Engineer: The target is a YkgJ family cysteine cluster protein: MPPLSPRSTPPAPAPRTAPAVTAPVQQAYERYGRQAGQWISQYQAKGGQVFCGPGCHFCCDMPIRVSLAEALITAQALTPVQAQAFEKHARAVGQNARTARDEEEFVQRHRIEISFCPLLDRATGACTQYEARPTRCRDTFSAFPAHFCACGTWESMTRREQAEYRREVARTPGTDGEVHFIAPLEHLSEPVWAAASKAMRRAWGLEVWGDFWTLTTLARDPQFMARIEAKDGRGAWSHARGRGLAHPVTLEIG
The starting design is a 66-residue minibinder: RYYERFWKKYDDEDDNREYYVVYERRYHNGEYEERFFLFDDDRGWHEVTDDDDDLLRLIKRLFGLD

The two are predicted to dock like this:
């Protein structure tokens, strides 16, 4: 009798391809890239500064909300080692979600206790799946030097430094007057969200949103995806719950 | 910001149940659009609108919007 390992993980099939859902989002990513590039060029021509570039990673310790359409694109790119690291990360996020009282505590604990995305190469500061990044990783740009994006920077400032930060943001073109991120570049990503929503509704009659690492792990789960494709949102939720991956903060099906 | 989403746990002492409430703010045509949601174990996620004025006022109070 061939050894049936007590391990319950036969070789995983290739992640599901779902071109009806992923193709519109991939096209929206490409259009965003062109529009953002044009906007950045004009911004820089007028003296604006963009401090994000290759190797900048200070925001890679933030929690990320995605659609399942975005998660499917990422899931297809992951190596098996990366997929295992994603599931570990997702379980830490789920534990944080169960214990945090609100968004502020959830974000703070994530940055401090869960920390950097498993895709970050800490030696180089580069994302190891750069072309498969979700929308938030593509649309976040800083008008301030990179250390302003680091966890704990605001809290380490004196009151005088915080006042100076607020004045500098208020006079920096491209900010919303409150934080050092470049707001129009985030706004330009709205069509990506719309494309994801429309594609999911058209294919499944429902939408799935939630935590990046949780949804990417579920996107690689054939039973979860079979339930979604059968338009069975309750069954998909029950399956995720049975795996310990369902929580209202990290998984939204509707 | 184009899109912001805030959530809180809310414990209703009257029925001794735990809920999640969401305030969502989206920039559209020069103005913010606001949406409110509630999640509980019985019904899942649902949007709270002016149809439930008392619940909408409670959620707004929880987020300091009243």
């Amino acid at each position: 009798m061939p050894p049936l390992s007590p391990r319950s993980t036969p070789p995983a099939p290739a992640p599901r391809t779902a071109p009806a859902v992923t193709a519109p989002v991939q096209q929206a990513y490409e259009r965003y890239g062109r529009q953002a590039g044009q906007w950045i060029s004009q911004y820089q021509a007028k003296g604006g500064q963009v401090f994000c570039g290759p190797g900048c990673h200070f925001c890679c310790d933030m929690p990320i909300r995605v659609s399942l359409a975005e998660a499917l694109i990422t899931a297809q790119a992951l190596t098996p080692v990366q997929a295992q690291a994603f599931e570990k990360h997702a379980r830490a996020v789920g534990q944080n979600a169960r214990t945090a009282r609100d968004e502020e505590e959830f974000v703070q604990r994530h940055r401090i206790e869960i920390s950097f995305c498993p895709l970050l190469d800490r030696a180089t500061g580069a994302c190891t799946q750069y072309e498969a990044r979700p929308t938030r990783c593509r649309d976040t740009f800083s008008a301030f030097p990179a250390h302003f994006c680091a966890c704990g920077t605001w809290e380490s400032m004196t009151r005088r430094e915080q006042a100076e930060y607020r004045r500098e943001v208020a006079r920096t073109p491209g900010t919303d007057g409150e934080v050092h991120f470049i707001a129009p570049l985030e706004h330009l990503s709205e069509p990506v969200w719309a494309a994801a929503s429309k594609a999911m509704r058209r294919a499944w009659g429902l939408e799935v949103w939630g935590d990046f690492w949780t949804l990417t792990t579920l996107a690689r789960d054939p039973q979860f995806m079979a339930r979604i494709e059968a338009k069975d949102g309750r069954g998909a939720w029950s399956h995720a719950r049975g795996r310990g991956l369902a929580h209202p903060v990290t998984l939204e099906i509707g | 910001r184009y899109y912001e989403r805030f959530w809180k746990k809310y414990d209703d002492e009257d029925d001794n149940r735990e809920y999640y409430v969401v305030y969502e703010r989206r920039y559209h045509n020069g103005e913010y659009e606001e949406r409110f949601f509630l999640f509980d174990d019985d019904r899942g996620w649902h949007e709270v609108t002016d149809d439930d004025d008392d619940l909408l006022r409670l959620i707004k109070r929880l987020f300091g919007l009243d």
How does it sit?

Analyst: All structures and binding effects here are computed, not measured. The binder's first strand runs along the target's Arg98 to Glu103 stretch, with binder Trp7 against target Phe106 and Val249. Binder Arg1 and Arg5 form salt bridges with target Glu186 and Glu252. From other strands, binder Tyr20, Phe39 and Trp45 gather around target Pro248.

Engineer: What does p.Tyr2Leu + p.Arg5Gln do?

Analyst: This design is expected to be a weaker binder. Leu2 keeps Tyr2's contact with target His187 and adds Ser189 and Glu190. Gln5 hydrogen-bonds to target Arg65 and Glu252 but cannot form the salt bridge, a plausible cost, though two residues change together.

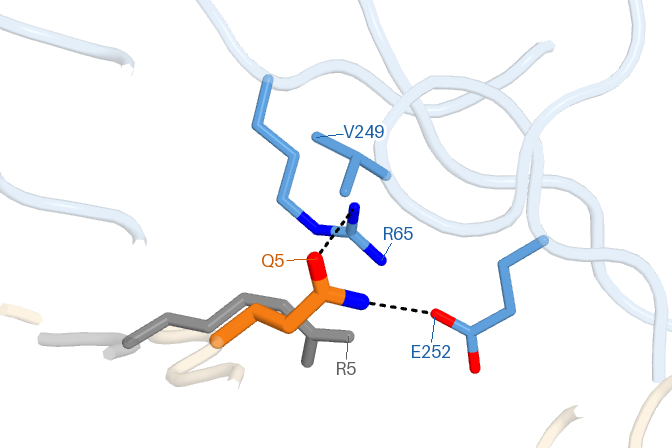
p.Arg5Gln near target Arg65 and Glu252, with the old side chain gray, the new one orange and target residues blue. Each close-up shows one of several predicted models, with close polar atoms joined by dashes; some don't hold up in repeat predictions, and the text doesn't count them.

Engineer: And p.Arg1Ser + p.Tyr2Leu?

Analyst: Predicted binding is about the same. Ser1 gives up the Glu186 salt bridge and a backbone hydrogen bond to target Asp176, and Leu2 only grazes His187. Escaping the positive charge of target Arg136 may compensate. The starting design remains the current lead.

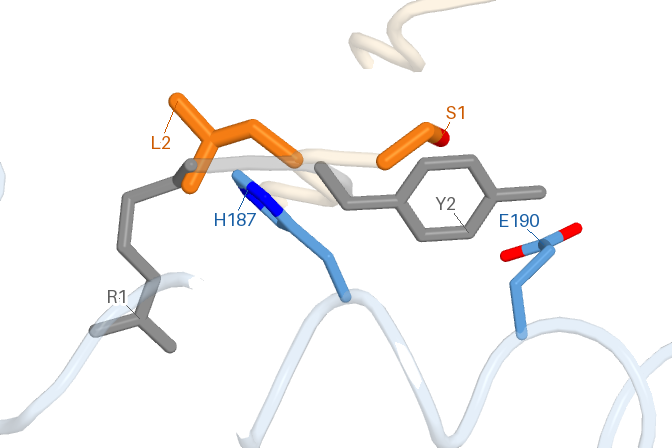
p.Arg1Ser + p.Tyr2Leu near target His187 and Glu190, with the old binder overlaid on the new pose.

Engineer: What about p.Tyr20His, on the second strand?

Analyst: It is expected to be a much weaker binder. Histidine still touches target His247 and Pro248 but loses the hydrogen bond to His247 and the Val249 contact. Tyrosine's longer reach and hydroxyl probably matter.

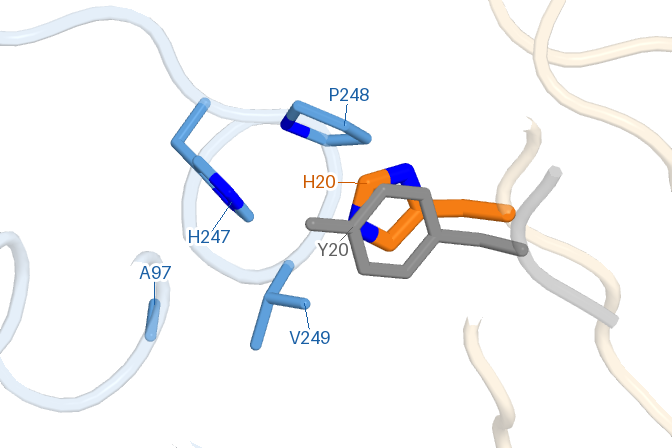
p.Tyr20His beside target His247, Pro248 and Val249.

Engineer: On the same strand, p.Tyr27Trp?

Analyst: That design is expected to be a stronger binder and becomes the current lead. Tyr27 has no lasting target contact, while the larger tryptophan brushes target His187. So light a touch explains the gain only tentatively.

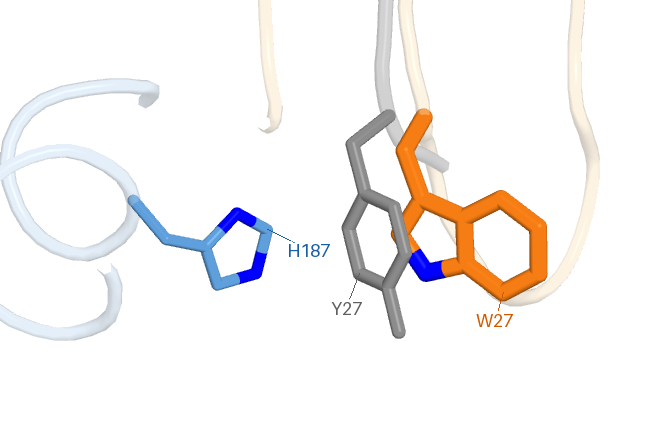
p.Tyr27Trp near target His187.

Engineer: How does p.Lys9Arg compare?

Analyst: It is expected to bind about as well, so the lead keeps lysine. Both long, positive residues hydrogen-bond to the backbone of target Arg98, lie against Arg101 and pair with it backbone to backbone.

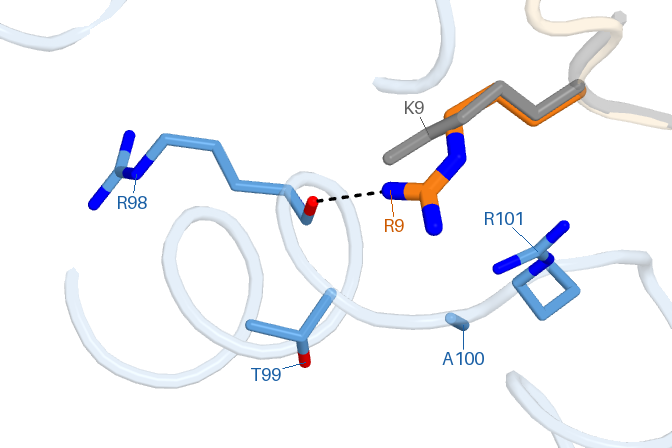
p.Lys9Arg alongside target Arg98 to Arg101.

Engineer: What happens with p.Arg1Gln + p.Arg5Glu?

Analyst: A much weaker binder is expected. Gln1 loses the backbone bond to target Asp176 and just skims Glu190. Glu5 puts a negative charge beside target Glu252, where there was a salt bridge. That repulsion is the likelier cause, though neither replacement is isolated.

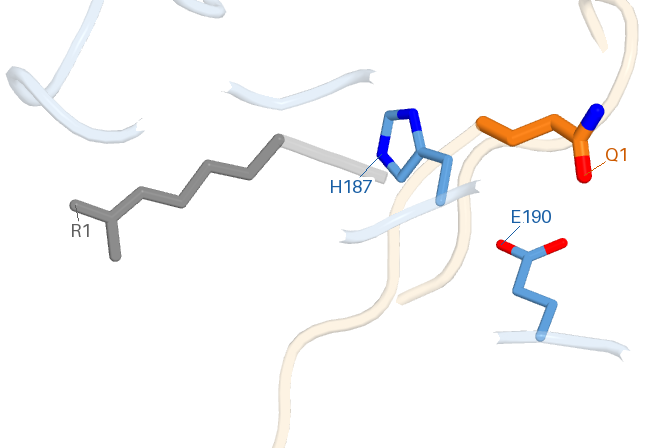
p.Arg1Gln near target His187 and Glu190, with the old binder overlaid on the new pose.

Engineer: On the third strand, p.Phe39Ile?

Analyst: The design is expected to be a weaker binder. Isoleucine keeps target Pro248 but loses Trp237. Binder Tyr20 and Trp45 also lose interactions with Pro248, suggesting that the flat ring supports its neighbours.

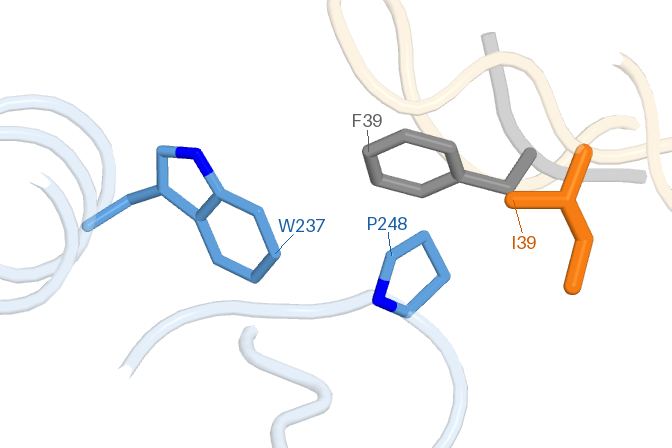
p.Phe39Ile near target Trp237 and Pro248.

Engineer: And p.Phe39Tyr?

Analyst: Expected binding is essentially unchanged, and phenylalanine stays. Tyrosine also keeps Pro248 and loses Trp237, so that loss alone hardly explains isoleucine's result. An aromatic ring seems to be what counts.

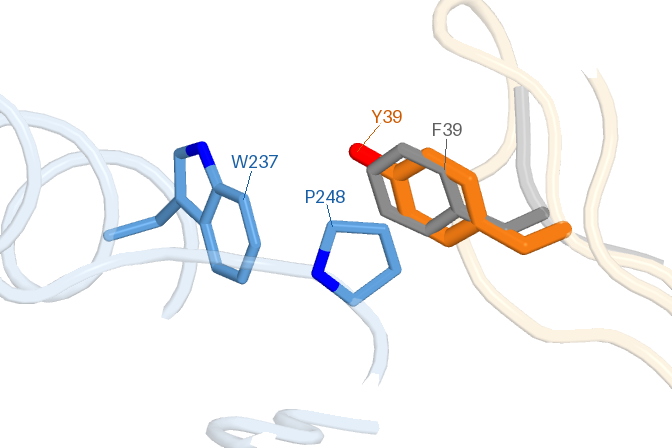
p.Phe39Tyr near target Trp237 and Pro248.

Engineer: What about p.Tyr2Ala + p.Asn16Gly?

Analyst: Together they are expected to make a stronger binder, now the current lead. Tyr2 rested against target Ala183 and His187, whereas Ala2 meets Glu186 and bonds to it through the backbone. Binder Arg1 gains a hydrogen bond to target Thr140 and contact with Phe181 and Glu186. Position 16 stays off the target. The smaller alanine may let the terminus settle, but the credit cannot be divided.

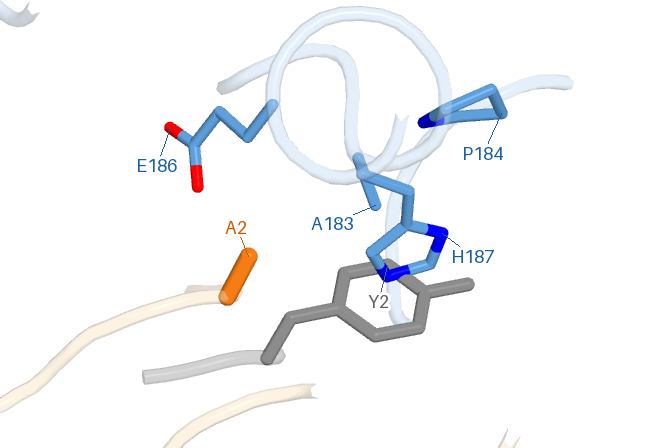
p.Tyr2Ala near target Ala183, Glu186 and His187.

Engineer: How does p.Lys9Arg fare in this lead?

Analyst: Again the prediction is about level, and lysine stays. The hydrogen bonds to the backbones of target Arg98 and Arg101 persist.

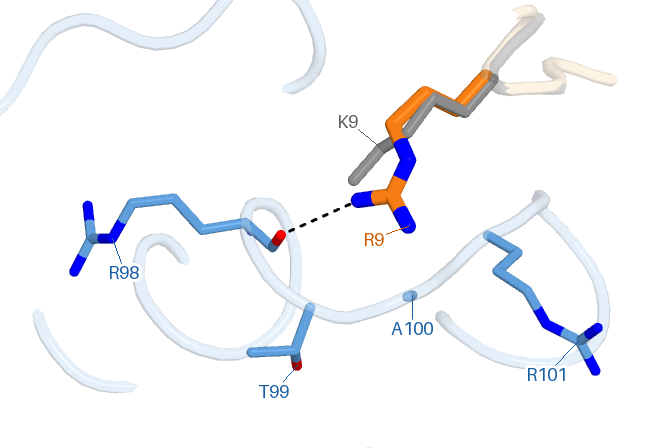
p.Lys9Arg beside target Arg98 and Arg101.

Engineer: And p.Arg5Lys?

Analyst: This is expected to be a much weaker binder. Lysine retains the Glu252 salt bridge and the Arg65 contact, so local contacts don't explain it. Binder Arg1, however, loses target Asp176, Val179 and Phe181. Arginine's broad, flat tip at position 5 may hold the terminus in a way that charge alone cannot.

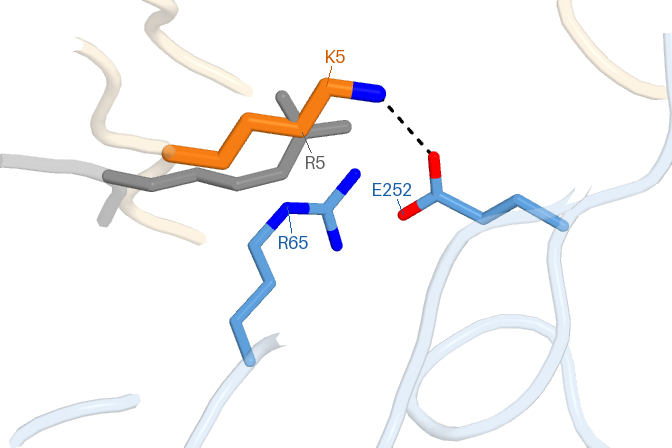
p.Arg5Lys near target Arg65 and Glu252.

Engineer: What does p.Trp7Phe + p.Lys8Phe do?

Analyst: The pair is expected to give a weaker binder. Phe7 keeps target Asp102, Glu103, Phe106 and Val249 but loses Ala100, Arg101 and the side-chain hydrogen bond to Glu103. Phe8 still touches Asp102, without lysine's complementary charge, and binder Arg1 slips again. Either replacement could be responsible.

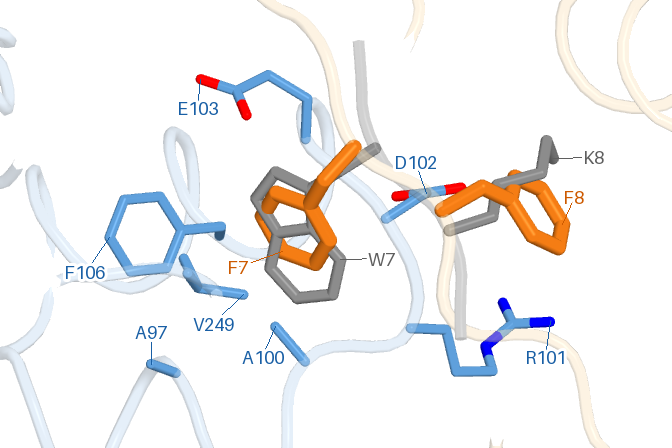
p.Trp7Phe + p.Lys8Phe among target Ala100 to Glu103, Phe106 and Val249.

Engineer: What about p.Lys8Gly by itself?

Analyst: It is expected to be a far weaker binder. The contact with target Asp102 disappears, and binder Arg1 loses the same partners. Glycine's flexibility probably also loosens the strand between Trp7 and Lys9, which both pair with the target's backbone.

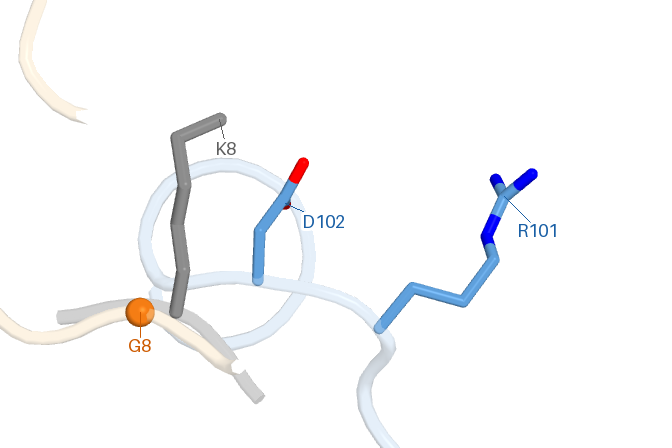
p.Lys8Gly near target Arg101 and Asp102.

Engineer: And p.Trp7Asn?

Analyst: Here too a much weaker binder is expected. Asparagine only brushes target Glu103 and Val249, giving up tryptophan's broad contact and the backbone pairing with Glu103. A small polar side chain apparently cannot fill this site.

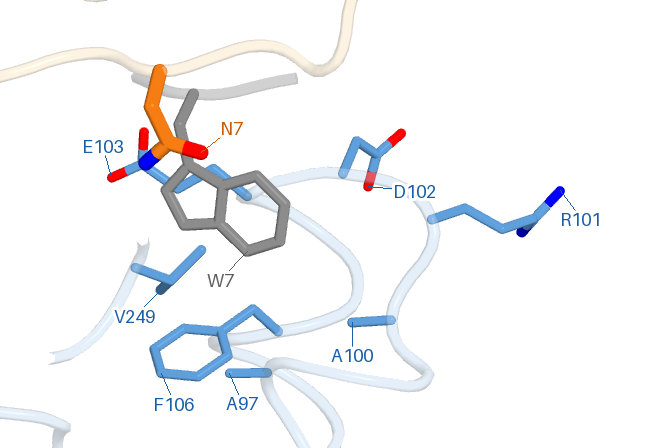
p.Trp7Asn among target Ala100 to Glu103, Phe106 and Val249.

Engineer: What comes of p.Phe39Pro?

Analyst: The result is expected to be a much weaker binder. Position 39 loses target Pro248 and makes no other stable contact. Proline lacks both an aromatic ring and a backbone NH, so it may distort the strand as well.

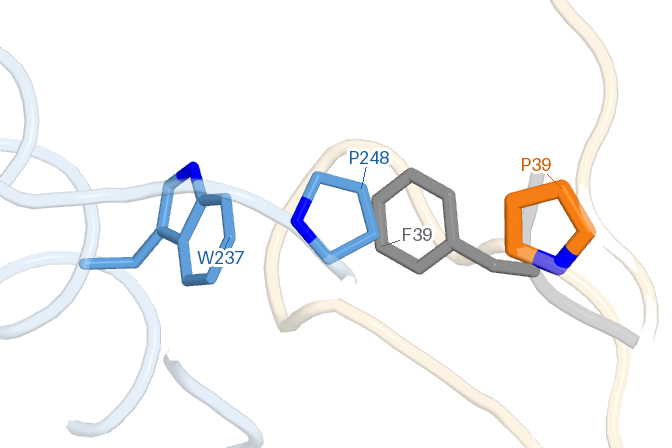
p.Phe39Pro near target Trp237 and Pro248.

Engineer: In the loop nearby, p.Arg43Gly?

Analyst: This design is expected to be a stronger binder and becomes the current lead. Arg43 has no regular partner, and glycine only skims target Arg234, Trp237 and Ile253. But binder Asp42 gains a salt bridge with Arg234 and a backbone bond to Trp237. Binder Phe39 reaches target Glu252, while Trp45 leaves Pro248 and Glu252. Removing a bulky positive side chain plausibly lets the loop approach this arginine-bearing helix.

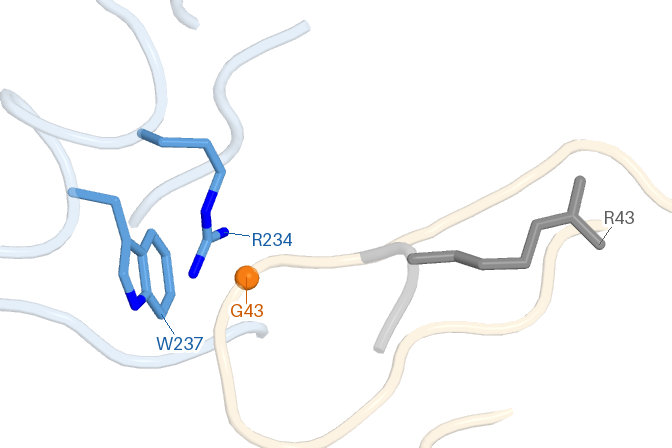
p.Arg43Gly near target Arg234 and Trp237, with the old binder overlaid on the new pose.

Engineer: And p.Asp11Arg?

Analyst: It is expected to bind much like the lead, so aspartate stays. Neither residue holds a contact with the target, which probably explains why reversing the charge matters so little.

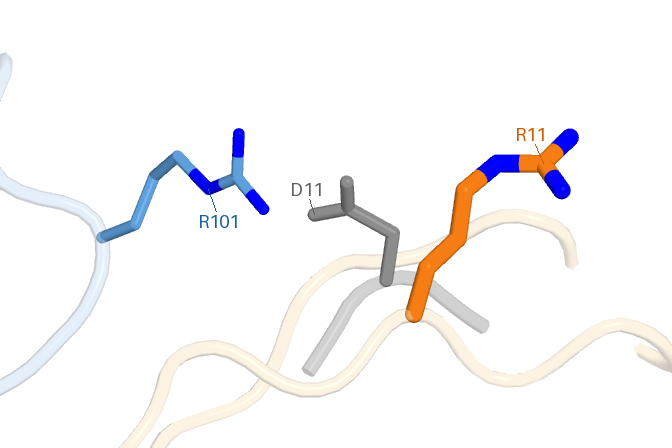
p.Asp11Arg with target Arg101.

Engineer: Which design comes out best?

Analyst: The one carrying p.Tyr2Ala + p.Asn16Gly + p.Tyr27Trp + p.Arg43Gly. It is expected to be a much stronger binder than the start, and its interface is predicted with confidence.
Its sequence is: RAYERFWKKYDDEDDGREYYVVYERRWHNGEYEERFFLFDDDGGWHEVTDDDDDLLRLIKRLFGLD

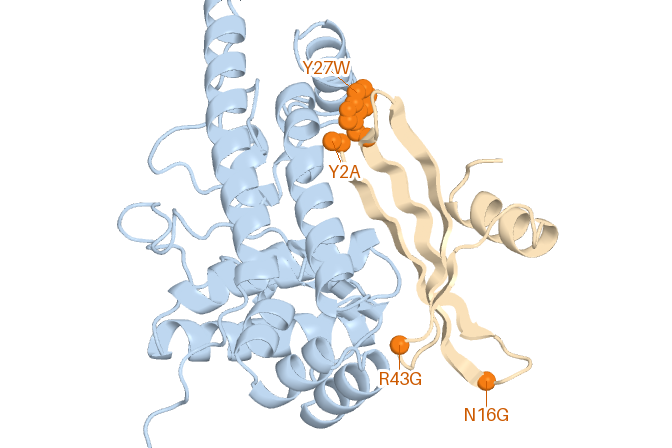
The final complex, with the target pale blue, the binder pale orange and side chains that differ from the start as orange spheres.

Engineer: So what does this target want from a binder?

Analyst: The predictions favor a strand paired with target Arg101 and Glu103, carrying Trp7 against Phe106 and Val249, Lys8 beside Asp102, and lysine or arginine at position 9. They favor arginine specifically at position 5, facing target Glu252. Around target Pro248, they favor Tyr20, bonded to His247, and an aromatic ring at position 39.

At the edges, they favor Trp27 near target His187, Ala2 together with Gly16, and Gly43, which appears to let binder Asp42 reach target Arg234 and Arg241. They weigh against shrinking binder Trp7 or Tyr20, putting glycine at position 8 or proline at 39, and placing a negative charge opposite target Glu252.